# Fitting a minibinder to an acyl carrier protein

One serine stands out on the acyl carrier protein of Burkholderia, lodged between an aspartate and a leucine. Around it lies our target site, a hydrophobic patch bordered by acidic side chains and an arginine.

The target sequence: MGNIDALDAVRTAIMQLHDVPTGQILPEHRLIEDLEMDSLALLELVMSLEECWQVSADRRQISSISTVLDLAAVLTRRC

The starting minibinder, 68 residues long: SEEELEAAAEAAEAAAEGISNPRTRVFFIAISVYLPTRRRVRREGLSRSVLRLALRKLRERYPPILSQ

Predicted structure:
Amino acid sequence: MGNIDALDAVRTAIMQLHDVPTGQILPEHRLIEDLEMDSLALLELVMSLEECWQVSADRRQISSISTVLDLAAVLTRRC
Amino acid sequence: SEEELEAAAEAAEAAAEGISNPRTRVFFIAISVYLPTRRRVRREGLSRSVLRLALRKLRERYPPILSQ
Repeated sequence: MGNIDALDAVRTAIMQLHDVPTGQILPEHRLIEDLEMDSLALLELVMSLEECWQVSADRRQISSISTVLDLAAVLTRRC
Repeated sequence: SEEELEAAAEAAEAAAEGISNPRTRVFFIAISVYLPTRRRVRREGLSRSVLRLALRKLRERYPPILSQ
């Protein structure tokens, strides 16, 4: 349940940053390599989602984010 | 708090000296500025706009690589 809602939130935030339709954003897509985000865009995305979901990702979690699914998983872990 | 952001960026750049991949270096620097800034904002009850300002200044300092 939480992963589906988190995936939708991640896809919506990516669409807002890069104007990419949410239907073209797959969970296995890599944020940097496939969706062409730069490093700051990735961190900005994290910041926005931490606000919306009231979560605090630590350094290890942020550093290990590669795919859309990875970011969604960070959101579903409760602090 | 802008002075602290610039100091954090300078320290992060020094720590990133061994990182040759430009994208990896910028990511390391950004995380190293973001996390302490986020902690200060939460500890001191500052506005979340402080975090947005920090990322905006990082973006100005490290613009996207443009190809011609």

The binder lays its second and third helices across that serine, target S39, and the neighboring patch. All structures and binding effects here are computed, not measured.

## 1. L35S, R38Q, R48W and R52P

On helix 2, binder L35 touches target R59 and binder R38 pairs with target E50. On helix 3, binder R48 pairs with target E51 and binder R52 touches target M47. What is the predicted effect of replacing all four?

Strongly negative. The candidate cannot be placed reliably, perhaps because it removes salt bridges and puts proline in a helix.

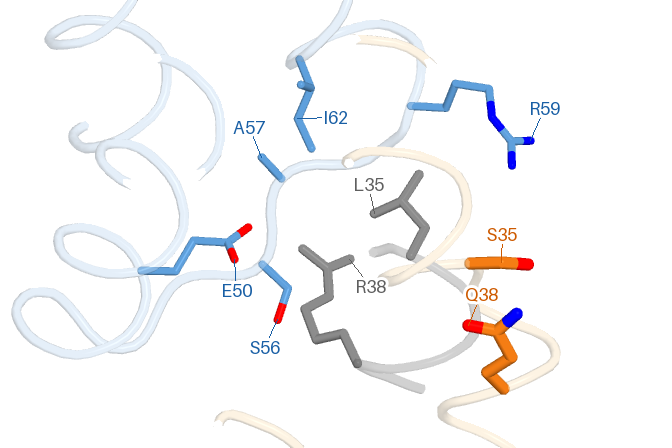
R38Q and L35S, overlaid on the earlier pose, with old side chains gray, new ones orange, and target E50, A57 and R59 blue. Throughout, dashed lines are the polar contacts of just the one model drawn; the text follows the consensus of the predictions, so the two can differ.

## 2. A30L and L55G

Binder A30, on helix 2, grazes target L40 and L43, while binder L55, on helix 3, rests against target L43, E44 and M47. Do these changes improve predicted binding?

No, they make it much worse, and no convincing complex emerges. Glycine removes hydrophobic packing and may loosen the helix, while the new leucine could crowd the target.

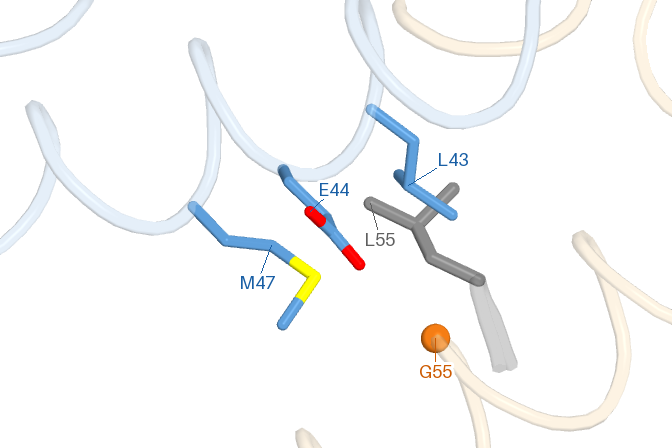
L55G beside target L43, E44 and M47.

## 3. A30M and I31S

Binder A30 has little contact, but its neighbor I31 leans on target R59 and I62. Does this pair sacrifice predicted binding strength?

Yes, a great deal, and the binder's placement becomes uncertain. Position 30 may lack room for large side chains, though both enlargements come with the loss of a hydrophobic contact elsewhere.

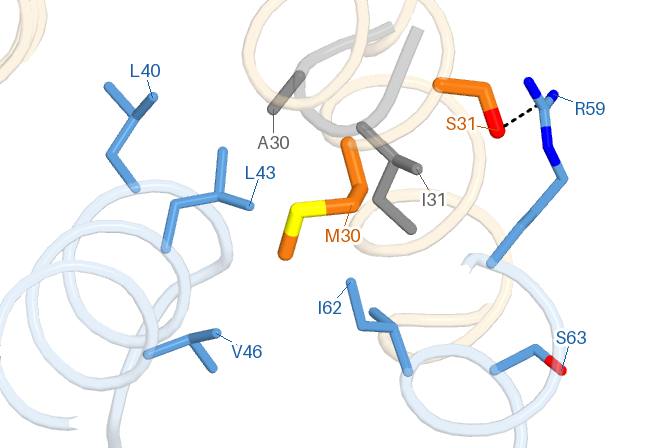
A30M and I31S near target L40, L43, R59 and I62.

## 4. R39S and R48L

Binder R39, on helix 2, has no lasting target contact, and binder R48 forms a salt bridge with target E51. Do these changes make the modelled association less stable?

No, it becomes more stable, and both carry forward. Binder L48 touches target M47 and E51, the new serine stays clear, and binder R42 gains a hydrogen bond to the target's V55 backbone. Leucine may suit the edge of the hydrophobic patch, but either change could be responsible.

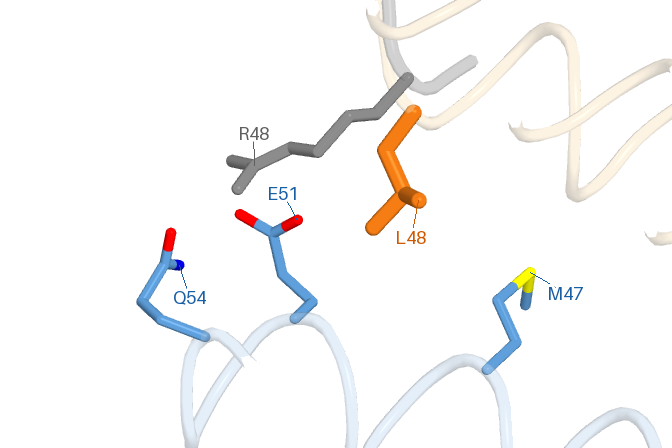
R48L beside target M47 and E51.

## 5. I31T and L51I

Binder I31 contacts target R59 and I62, and binder L51, on helix 3, contacts target M47. Is this candidate expected to bind more weakly or more strongly than the best design so far?

More weakly, most likely. Binder I51 still reaches target M47. Binder T31 touches target L43 and hydrogen-bonds to target R59 but leaves target I62, plausibly a poor trade.

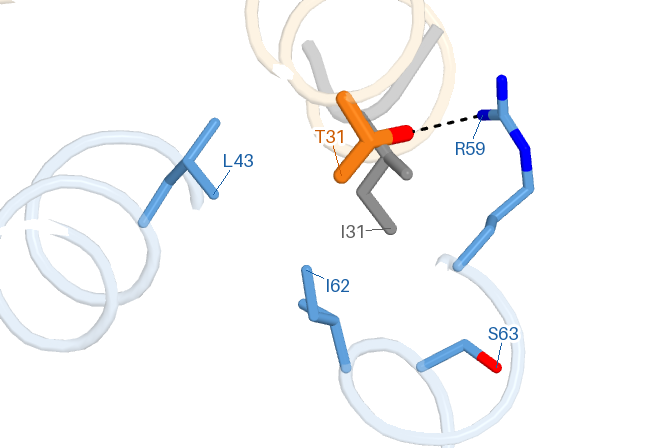
I31T among target L43, R59 and I62.

## 6. E3P, L5I, V26Y and L51I

Binder E3 and L5 lie on helix 1, off the interface. Binder V26, on helix 2, touches target S39, and binder L51 touches target M47. Do these changes weaken the predicted interaction?

No, it tightens, and all four are kept. Binder Y26 spans target S39 and L40, binder I51 retains target M47, and the helix 1 positions remain uninvolved. Binder F28 also gains contact with target R59. The broader aromatic surface may help, although its contribution is not isolated.

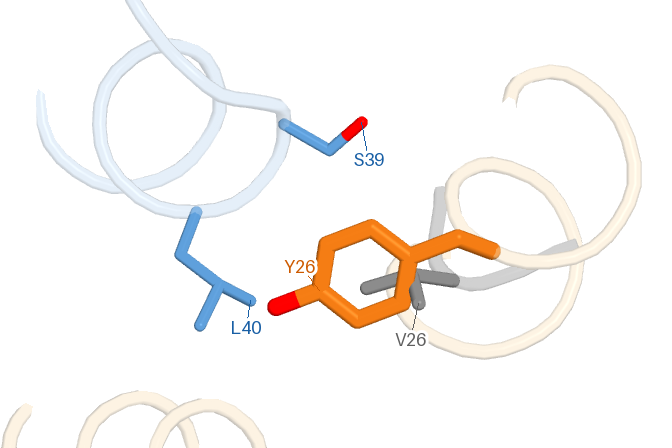
V26Y beside target S39 and L40.

## 7. F28Y, Y34H, L35M and L58I

Binder F28 and L35 touch target R59. Between them on helix 2, Y34 covers target L43, M47 and I62 and hydrogen-bonds to target E50. Binder L58, on helix 3, meets target L40. What do these changes do to predicted binding?

The effect is sharply negative, leaving no trustworthy arrangement. Histidine may be too small and polar to replace tyrosine, but the other changes could matter too.

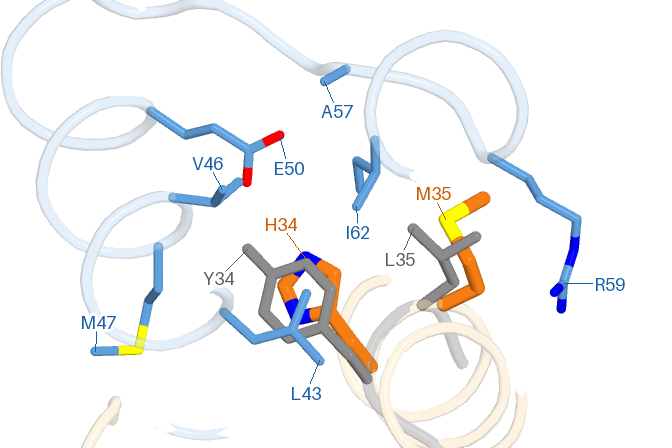
Y34H and L35M, overlaid on the earlier pose, near target L43, M47, E50 and R59.

## 8. Y26F, F27I, R38Y and R52I

Binder Y26 covers target S39 and L40, and binder F27 nestles among target S39, L42, L43, I62 and S63. Binder R38 holds target E50 and A57, while binder R52 touches target M47. Does this set improve computed binding?

No, it is far worse, and the complex is poorly defined. Losing the ring at 27 and the charge at 38 are plausible causes.

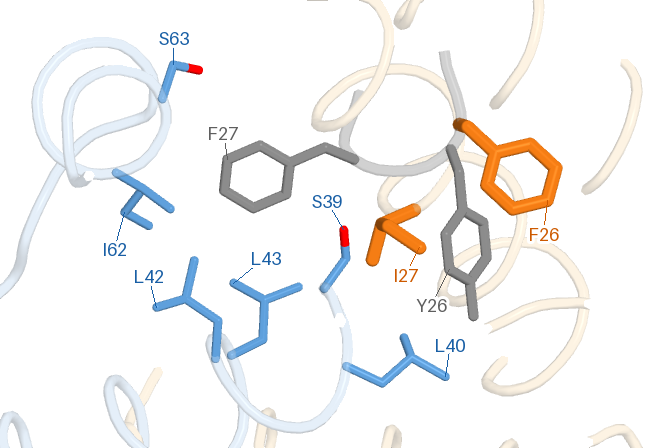
F27I and Y26F, overlaid on the earlier pose, near target S39, L40, L42 and I62.

## 9. I31T

Binder I31 now lies against target R59, I62 and S63. Does threonine alone sacrifice predicted strength?

Yes, it does. Binder T31 again touches target L43 and hydrogen-bonds to target R59, giving up target I62 and S63. This single change suggests that isoleucine's larger nonpolar surface is worth more here than a hydrogen bond.

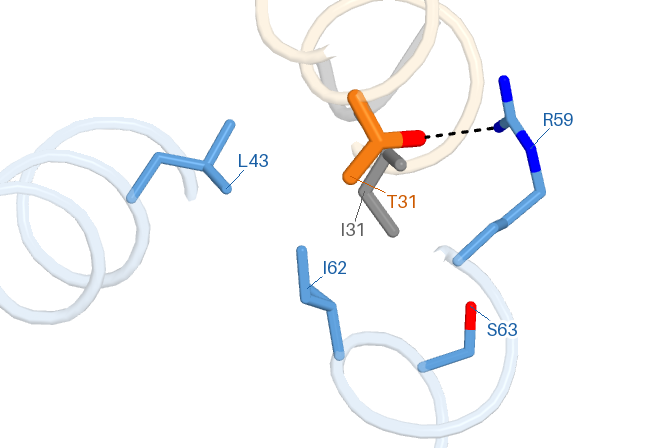
I31T with target L43, R59, I62 and S63.

## 10. L35F and L55V

Binder L35 touches target R59, and binder L55 spans target L40, L43 and E44. Do these changes make the modelled association less stable?

Yes, much less. Binder F35 reaches target D58, R59 and I62, but binder I31 loses target I62 and S63, and binder V55 keeps only target E44. The ring may displace a useful neighbor, while valine seems too short to reach the target's leucines.

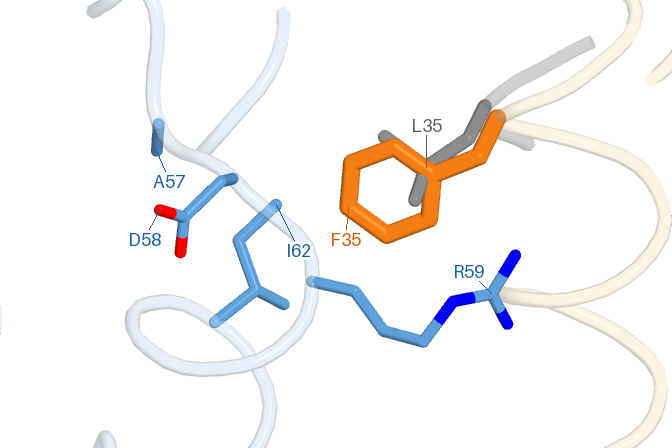
L35F beside target D58, R59 and I62.

## 11. Y26V, F28Y, I31T and R52A

Binder Y26 covers target S39 and L40, binder F28 and I31 share target R59, and binder R52 meets target M47. Should we expect weaker or stronger binding than in the best design so far?

Far weaker, by prediction. Binder V26 loses target L40, binder T31 again abandons target I62, and binder A52 has no lasting contact, although binder Y28 keeps target R59. Shrinking several side chains probably thins the packing.

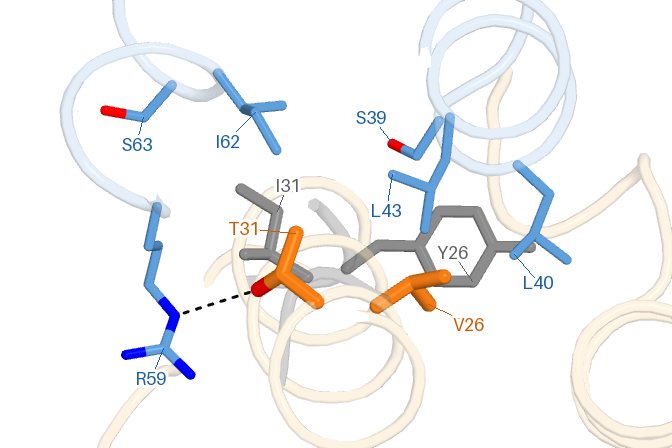
I31T and Y26V near target S39, L40, R59 and I62.

## 12. F28Y, L35Q, R38F and L58E

Binder F28 and L35 contact target R59, binder R38 pairs with target E50, and binder L58 rests on target L40. What is the predicted effect of these replacements?

Heavily negative, with no dependable placement. Likely contributors are the missing positive charge and the polar side chains at formerly hydrophobic contacts.

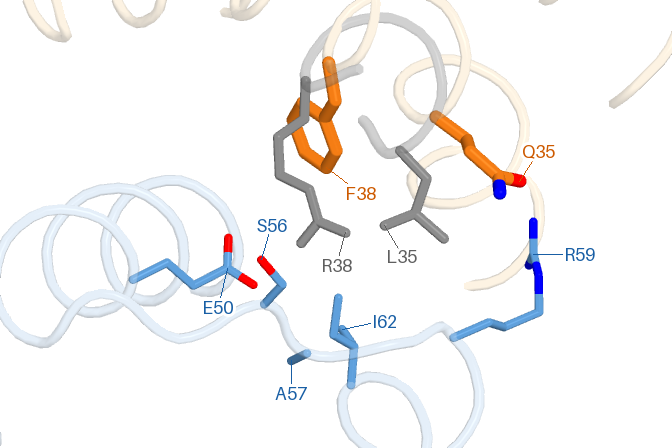
R38F and L35Q, overlaid on the earlier pose, near target E50, A57 and R59.

## 13. R23K

Binder R23, early in helix 2, originally contacts target I32 and S39 but has no steady partner in the best design so far. What is lysine's effect on predicted binding?

About neutral, so arginine stays. Binder K23 finds no partner either, which may explain the indifference, though binder F28 loses contact with target R59.

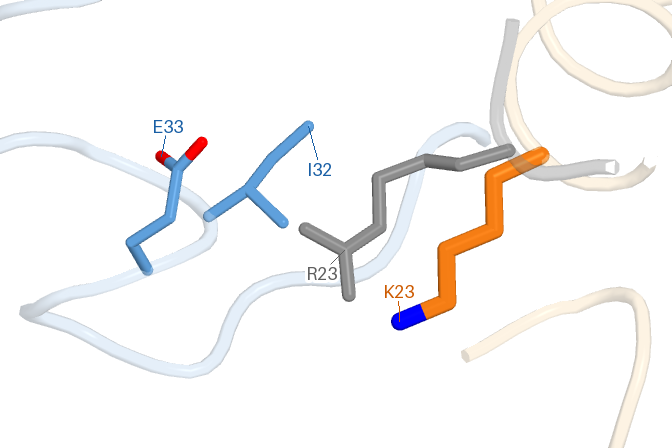
R23K with target I32 and E33.

## 14. R52F

Binder R52 lies against target M47. Does phenylalanine improve predicted binding?

No, it makes it worse. The ring still touches target M47 and binder R42 gains a salt bridge to target E51, but binder L48 and F28 lose target M47 and R59, respectively. Flexible, positive arginine may better suit a methionine with acidic neighbors.

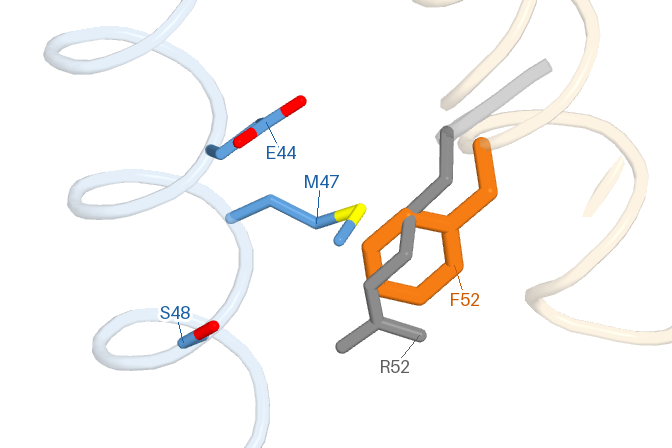
R52F beside target E44 and M47.

## 15. R59V

The binder's own R59, on helix 3, forms a salt bridge with target D38 and touches target L40. Does valine sacrifice predicted strength?

Yes, severely. This change alone leaves the binding geometry uncertain. Valine has neither arginine's charge nor its reach, so it probably removes an anchor.

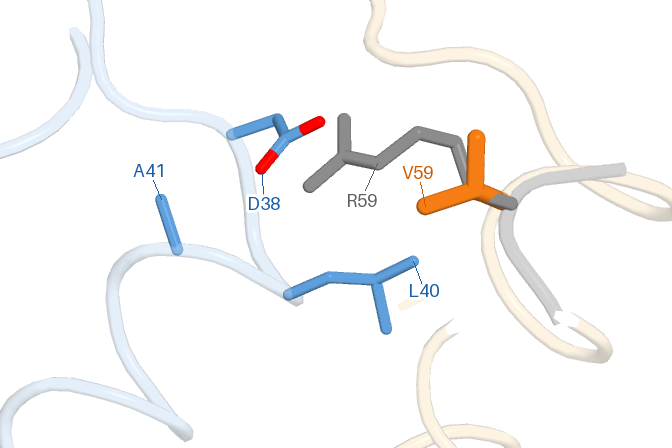
Binder R59V, overlaid on the earlier pose, near target D38 and L40.

## 16. P36A

Binder P36 sits within helix 2 without a lasting target contact. Does alanine make the modelled association less stable?

No, it becomes more stable, and the change is kept. Binder A36 also stays off the target, but contacts shift elsewhere. Binder F28 gains a backbone hydrogen bond to target R59, and binder Y34 and S67 settle against target E50 and D38, respectively. Meanwhile, binder F27 releases target I62 and S63, and binder R42 loses a salt bridge to target E50. Removing proline plausibly makes the helix more regular.

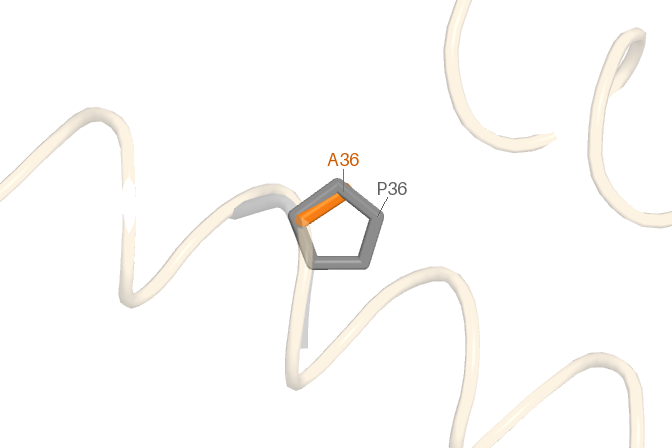
P36A in the binder.

## What this target wants

The best design carries E3P, L5I, V26Y, P36A, R39S, R48L and L51I. Its interface is modelled with confidence, and its predicted binding is far better than at the start.

Its sequence: SEPEIEAAAEAAEAAAEGISNPRTRYFFIAISVYLATRSRVRREGLSLSVIRLALRKLRERYPPILSQ

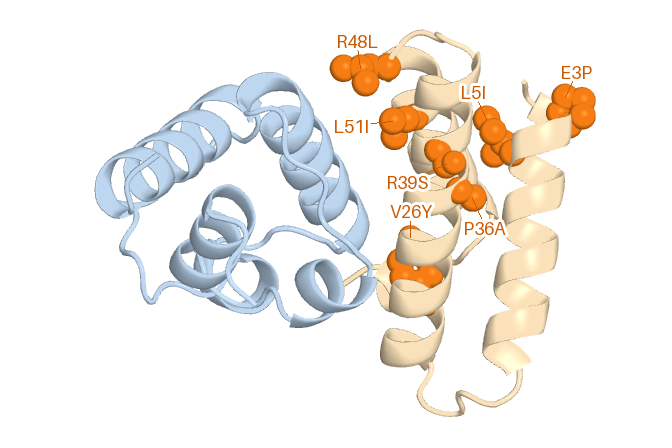
The final complex, with the target pale blue, the binder pale orange, and changed side chains as orange spheres.

The predictions favor a hydrophobic center. Binder aromatics Y26 and F27 cover target S39 and nearby leucines, while binder Y34 spans the patch and hydrogen-bonds to target E50. Aliphatic side chains at binder positions 31, 35, 48, 51, 55 and 58 complete the packing, with the clearest evidence for isoleucine at 31.

At the rim, they favor long, positive side chains: binder R38, R52 and R59 pair with target E50, E44 and D38, respectively. Single changes support the last two.

The predictions argue against threonine at binder position 31, proline at 36, and hydrophobic replacements for those arginines. Less certainly, because the changes come in groups, they discourage enlarging binder A30 or shortening binder L55.